Tuning a minibinder against a tapeworm FABP domain

The target is a fatty acid-binding protein (FABP) domain-containing protein from Cyclophyllidea, and this sequence may be just one domain of it: MEKFLGIWKVESNEDFHKFLNHFGVPSPLARLVASFGSTTEFSRIDENTYEIAISSVKGKTQAAFKLGEEFNEKCSGDTLLKSKITIDNGVMKHFQYGGNDDITTTRTINGELMTVIYNVGDLTCSRIYKRCTK

The starting design is a 65-residue minibinder: MDFTIEELERQIRRLRRILRNLYARLRYMKRTGSGDEAQVRRSIEFIIFALEVLIYALKEKRKQQ

Co-folded model of the target and the binder:
Amino acid sequence: MEKFLGIWKVESNEDFHKFLNHFGVPSPLARLVASFGSTTEFSRIDENTYEIAISSVKGKTQAAFKLGEEFNEKCSGDTLLKSKITIDNGVMKHFQYGGNDDITTTRTINGELMTVIYNVGDLTCSRIYKRCTK
Amino acid sequence: MDFTIEELERQIRRLRRILRNLYARLRYMKRTGSGDEAQVRRSIEFIIFALEVLIYALKEKRKQQ
């Protein structure tokens, strides 16, 4: 977990508009929407408890979690979804459960860059985050 | 993609119609106990996000006029 702590800002993406299309955002708009960035912050609350905070034009969400344990994660609006975060050999997997279309997000770090891979159904896309100094 | 103010306004109205239809679908599924509520709730989430992006973009474009 230690390598993931800090603030990360989206720098680029590959096919993220297709992820948005999957959830119903129409194609011309999906590319515009995909161009807007977000910031992800991981912080430590106590010895075994962490926080994930995500900021974007829609505002900020945050959730406390323990590795390997389910937690409620707020999405856009007031929807709560069941989530779980694990780390295995330096690879973070973030599971977001939602019936037939679970989202699995894989995060890996290489230096100042974090590669974030999104999987839903047969669709795969990615974003590259860069560590922010603050 | 460079959208004009009129195009942004039109697309916001389009997304609001889509959102109303998704909420109507969700109410039907709750009443009947059928279908995948989580799928519809995720679609609602991302349509709301798209609306917030368009509203932000519209505000920024109006400042330039």

The site centres on a hydrophobic stretch of the target, with Phe19, Leu20, Phe23, Pro28, Leu29 and Val33 in helices and Val25 and Pro26 in the loop between them. The binder's second helix lies across this patch, reaching from target Thr79, Leu81 and the Gly98 to Asp101 loop at one end to Phe36, Val57 and Lys58 at the other. Its first helix and N-terminal tail cover target Pro26, Pro28 and Leu29.

Nothing here is measured in a lab: the structures are computed, and each effect is judged from the predicted interface. Each step makes substitutions in the best design so far, called the parent.

Step 1. F46P puts proline in the middle of the second helix, where binder Phe46 rests against target Phe19, Leu20 and Phe23. The substitution is expected to reduce affinity sharply. No reliable bound arrangement emerges, probably because proline both removes the aromatic ring and interrupts the helix's backbone hydrogen bonding.

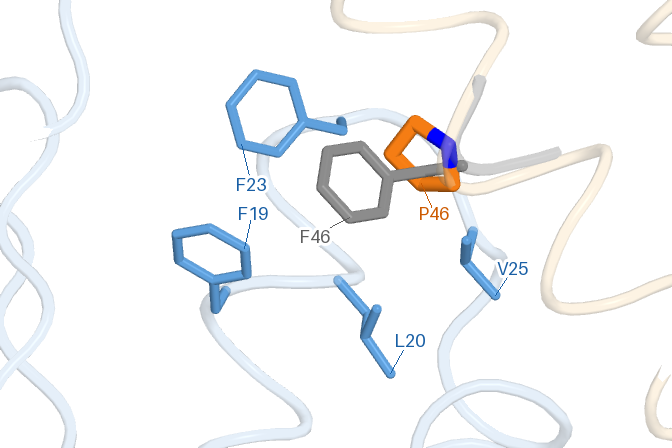
F46P laid onto the parent's pose, with the old side chain in gray, the new one in orange, and target Phe19, Leu20, Phe23 and Val25 in blue. Here and below, any dashes link polar atoms that lie close in one sampled model; only those that persist from model to model count as bonds in the text.

Step 2. R42L replaces binder Arg42, whose long side chain lies along target Phe23, Leu81 and Ile103. A large reduction in affinity is expected. Leucine finds no lasting partner and the binder shifts, gaining a hydrogen bond from its Glu45 to target Ser76 but losing contacts such as Leu15 with target Pro26. A short, branched side chain may lack the reach this position needs.

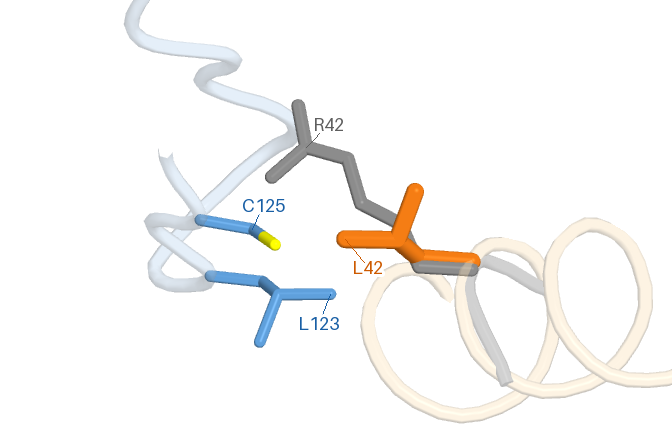
R42L, with the parent binder laid onto the new pose near target Leu123 and Cys125.

Step 3. L8I alters binder Leu8, a first-helix residue that only grazes target Leu32. Affinity is expected to stay about the same, so the parent is kept. Ile8 makes no consistent contact, while binder Phe3 picks up target Leu32 and binder Gln11 lets go of Leu29. So peripheral a position probably contributes little either way.

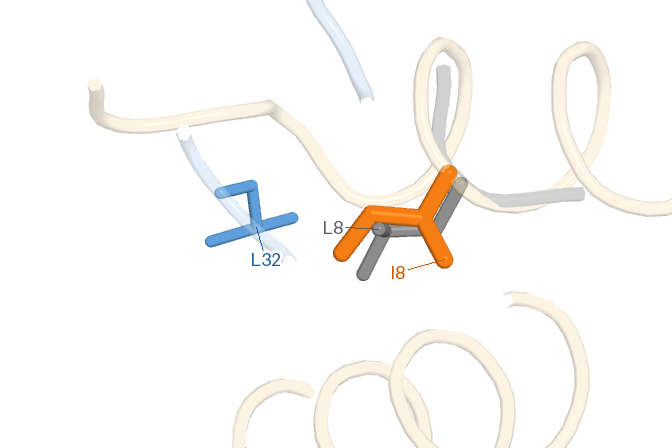
L8I beside target Leu32.

Step 4. F49T trades the ring of binder Phe49, which touches target Val33 and Lys58 from the second helix, for a small polar side chain. This is expected to leave affinity essentially unchanged, and it is not carried forward. Thr49 forms a hydrogen bond with Lys58, which may make up for the lost packing.

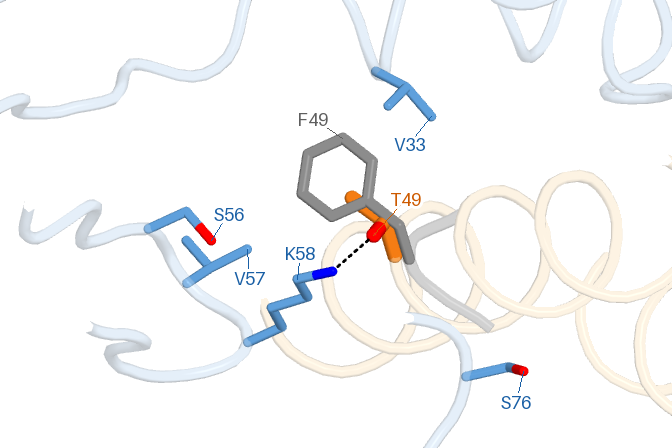
F49T with target Val33, Ser56, Val57, Lys58 and Ser76.

Step 5. A50N enlarges binder Ala50, whose methyl group points from the second helix at target Val25. The change is expected to reduce affinity greatly, and the binder can no longer be placed with confidence. Asparagine likely needs more room than this spot offers, and its amide would find few partners among hydrophobic neighbours.

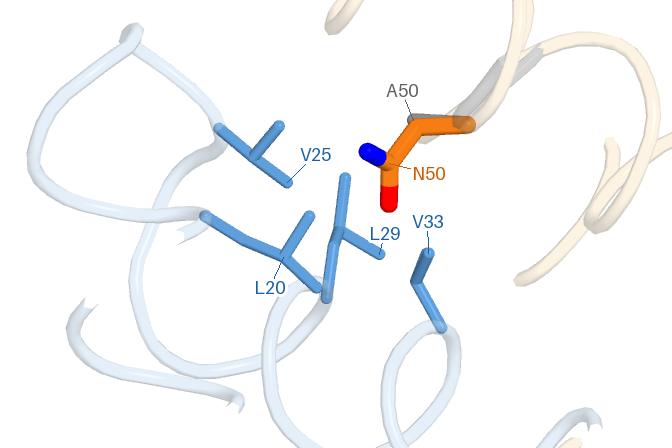
A50N laid onto the parent's pose, with target Leu20, Val25, Leu29 and Val33.

Step 6. I47L, F49N and V53M arrive together on the second helix. In the parent, Ile47 touches target Val25, Phe49 touches Val33 and Lys58, and Val53 touches Val33, Phe36 and Val57. The combination is expected to reduce affinity. Leu47 still meets Val25, but Asn49 keeps only Lys58, Met53 loses Val57, and binder Glu45 comes away from target Ser76. Thinner packing is a plausible cause, though no one substitution can be blamed.

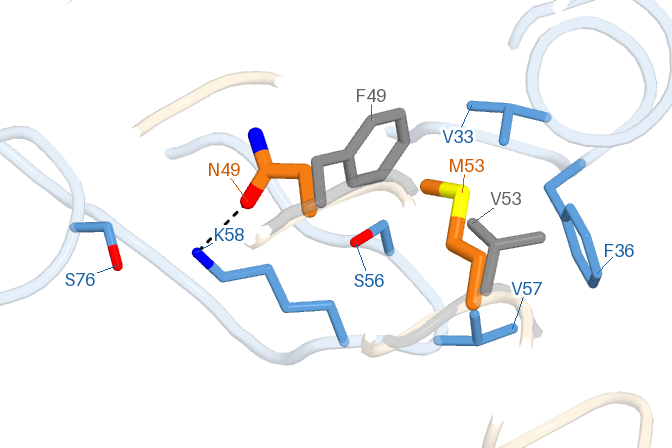
V53M and F49N with target Val33, Phe36, Val57 and Lys58.

Step 7. S43V removes the hydroxyl of binder Ser43, a second-helix residue that hydrogen bonds to the backbone of target Phe23. Affinity is expected to be much reduced, with no dependable model of the complex. Valine's side chain cannot make that bond, and its branching close to the helix backbone may also crowd the target.

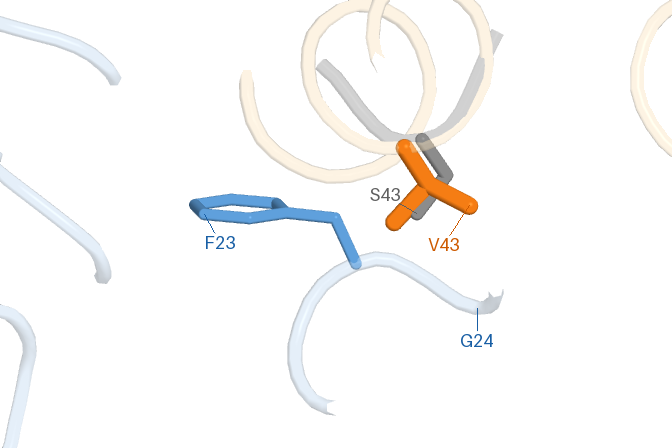
S43V laid onto the parent's pose, next to target Phe23 and Gly24.

Step 8. L15W introduces tryptophan in the first helix, where binder Leu15 sits against target Pro26 and Leu29. This is expected to reduce affinity severely. The prediction settles on no convincing placement, so there are no new contacts to read. One possibility is that the rigid indole cannot fit a space suited to leucine.

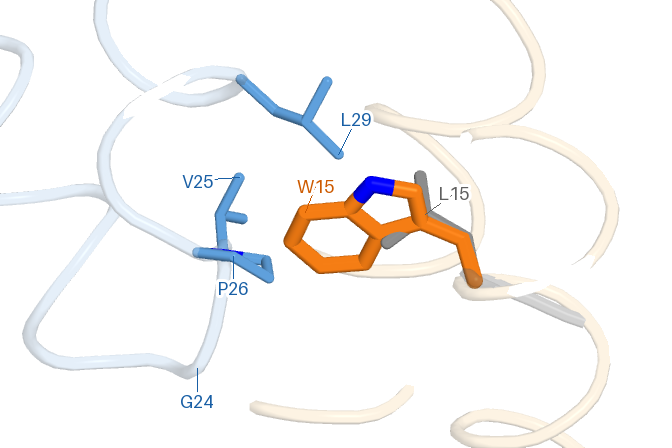
L15W laid onto the parent's pose, with target Gly24, Val25, Pro26 and Leu29.

Step 9. R42M returns to binder Arg42 and its contacts with target Phe23, Leu81 and Ile103, this time with an unbranched, uncharged side chain. It is expected to reduce affinity, though less than leucine does. The binder shifts again: Met42 meets target Thr104 and Val120 instead, and binder Arg14 and Leu15 leave target Pro26. Both hydrophobic replacements move the binder, suggesting that arginine's length or charged tip helps hold it in register.

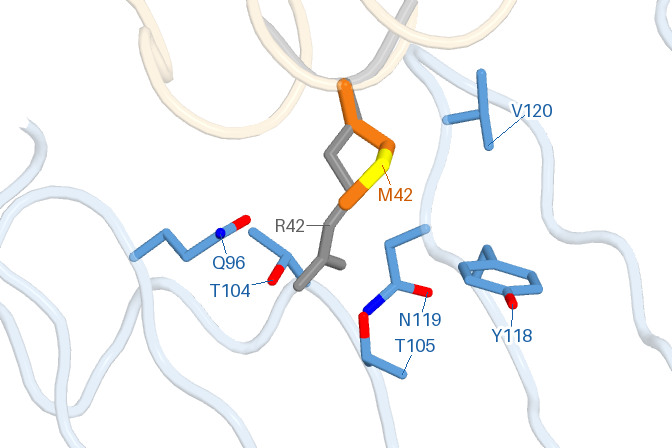
R42M, with the parent binder laid onto the new pose near target Gln96, Thr104, Tyr118 and Val120.

Step 10. F49K places a positive charge where binder Phe49 contacts target Val33 and Lys58. The expected result is reduced affinity, and the starting design remains the parent. Lys49 has no stable contact with the target. Threonine gives up the same ring but gains a hydrogen bond, whereas lysine offers no replacement and may be repelled by Lys58.

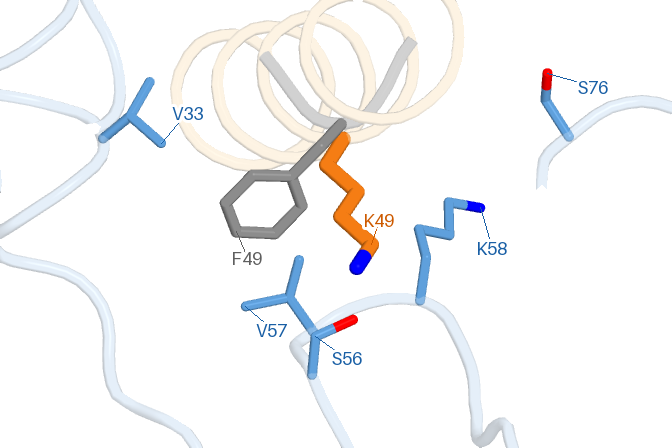
F49K with target Val33, Ser56, Val57, Lys58 and Ser76.

Step 11. F46Y adds a hydroxyl to binder Phe46, the ring nestled against target Phe19, Leu20 and Phe23. The substitution is expected to enhance affinity, and this design becomes the parent. Tyr46 stays on Phe19 and Phe23, though not Leu20, while binder Ile48 gains target Lys58 and binder Ala50 gains Val33. No hydrogen bond to the target appears for the hydroxyl, so the benefit may come from a subtle reseating of the helix that preserves aromatic packing.

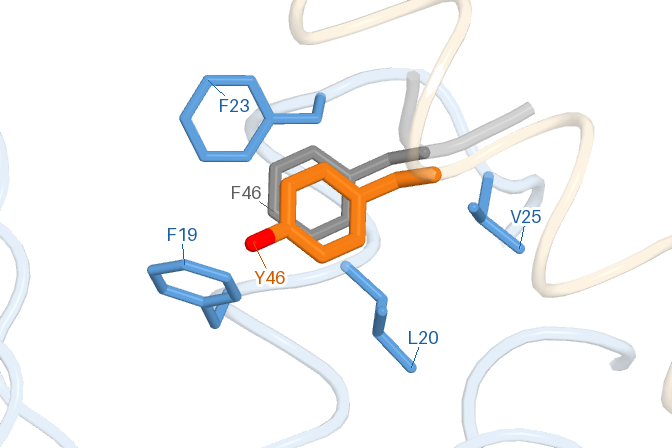
F46Y among target Phe19, Leu20, Phe23 and Val25.

Step 12. A50I puts a larger hydrophobic side chain at binder Ala50, which now touches both target Val25 and Val33. A steep reduction in affinity is expected, and the complex cannot be modelled reliably. Since polar asparagine and nonpolar isoleucine fare alike here, size looks like the shared problem.

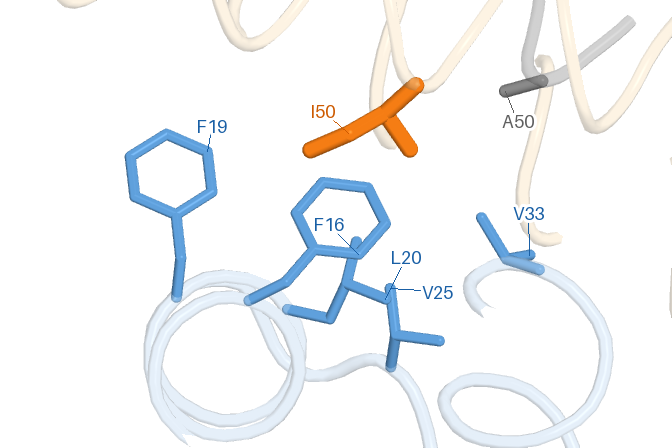
A50I with target Phe16, Phe19, Leu20, Val25 and Val33.

Step 13. Q11W replaces binder Gln11, a first-helix residue in contact with target Leu29. It is expected to enhance affinity and is carried forward alongside F46Y. Trp11 spreads over target Pro26, Pro28 and Leu29, while binder Arg14 and Ile18 give up Pro26 and binder Phe49 gains target Phe36. Aromatic faces stack well on proline rings, and position 11 seems to have the room for an indole that position 15 lacks.

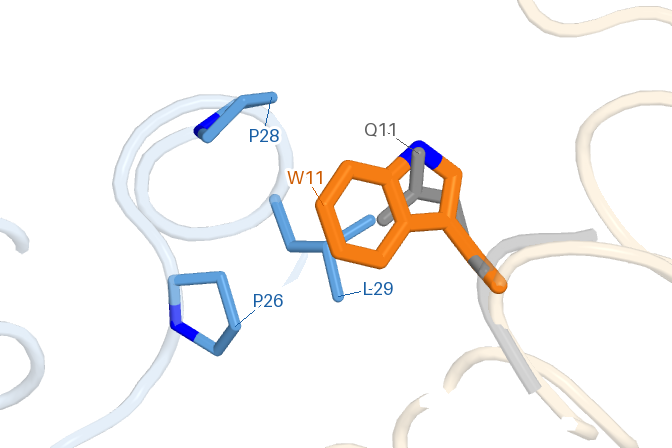
Q11W with target Pro26, Pro28 and Leu29.

Step 14. V53F installs a ring at binder Val53, which in the current parent touches target Val33 and Phe36. This is expected to reduce affinity by a wide margin. Phe53 keeps both partners and adds target Ser56, Val57 and Lys58. At the helix's other end, binder Asp36 gains a hydrogen bond to target Asn100, but Ala38 loses target Leu81 and Arg41 loses its hydrogen bond and packing with target Thr79. The ring may tilt the helix, although the contacts alone do not explain so large a drop.

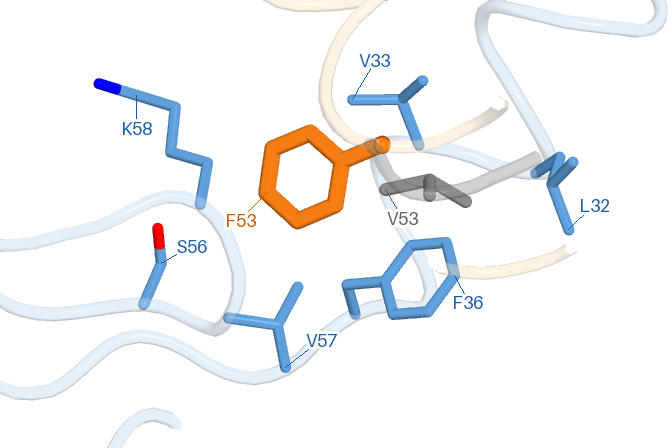
V53F with target Leu32, Val33, Phe36, Ser56, Val57 and Lys58.

Step 15. Q39S, R41Y and S43R rework the early part of the second helix. In the parent, Gln39 touches target Phe23 and Ser43 hydrogen bonds to that residue's backbone. Binder Arg41 lies against target Thr79, hydrogen bonding to it and, through its own backbone, to Ser76. Together the substitutions are expected to enhance affinity, and all three are kept. Ser39 hydrogen bonds to target Asp101, Tyr41 retains the Ser76 bond and the Thr79 packing, and Arg43 runs along Phe23 to bond with the backbone of target His22. Binder Asp36 gains a hydrogen bond to target Asn100, while binder Arg42 loses its bonds to the backbones of Gln96 and Tyr97. The rearranged polar network may suit this edge of the site better, but the credit cannot be divided.

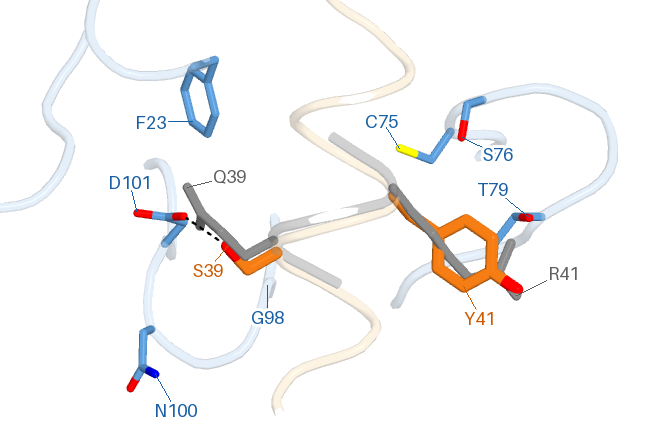
R41Y and Q39S with target Phe23, Ser76, Thr79, Asn100 and Asp101.

Step 16. R62K swaps one positive residue for another near the end of the second helix, where binder Arg62 has no regular contact with the target. No appreciable change in affinity is expected, and the parent stands. Lys62 is equally unengaged, which probably explains the indifference.

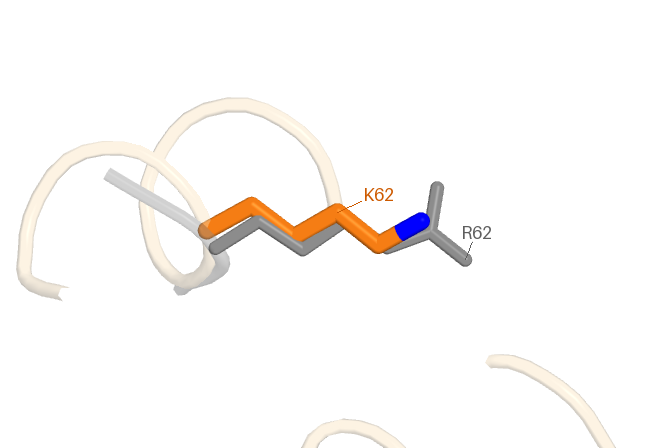
R62K, with no target residue near enough to be drawn.

The best design overall comes from step 15. It carries Q11W, Q39S, R41Y, S43R and F46Y, has a confidently modelled interface, and is predicted to bind far better than the starting design.

Its sequence is: MDFTIEELERWIRRLRRILRNLYARLRYMKRTGSGDEASVYRRIEYIIFALEVLIYALKEKRKQQ

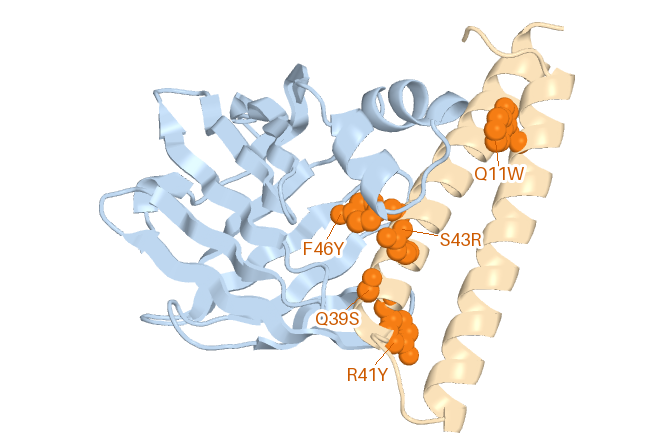
The whole final complex, with the target in pale blue, the binder in pale orange and the side chains that differ from the start as orange spheres.

So what does this target want from a binder? The predictions favor a helix seated closely on its hydrophobic patch. That means an aromatic ring at binder position 46, preferably tyrosine, against target Phe19 and Phe23, a small alanine at 50 against Val25 and Val33, and a compact valine at 53 against Val33 and Phe36. On the first helix, they favor tryptophan at 11 over target Pro26, Pro28 and Leu29, supported by leucine at 15.

At the polar edge, they favor arginine at binder position 42 and a side chain at 43 that can hydrogen bond to the target backbone at His22 or Phe23. Binder Ser39, Tyr41 and Arg43 are supported only as a set. Position 49 accepts either a ring or a threonine that bonds to target Lys58, and conservative substitutions at 8 and 62 matter little.

The predictions argue against proline at 46, extra bulk at 15, 50 or 53, leucine or methionine at 42, valine at 43, and a lysine at 49 beside the target's own Lys58.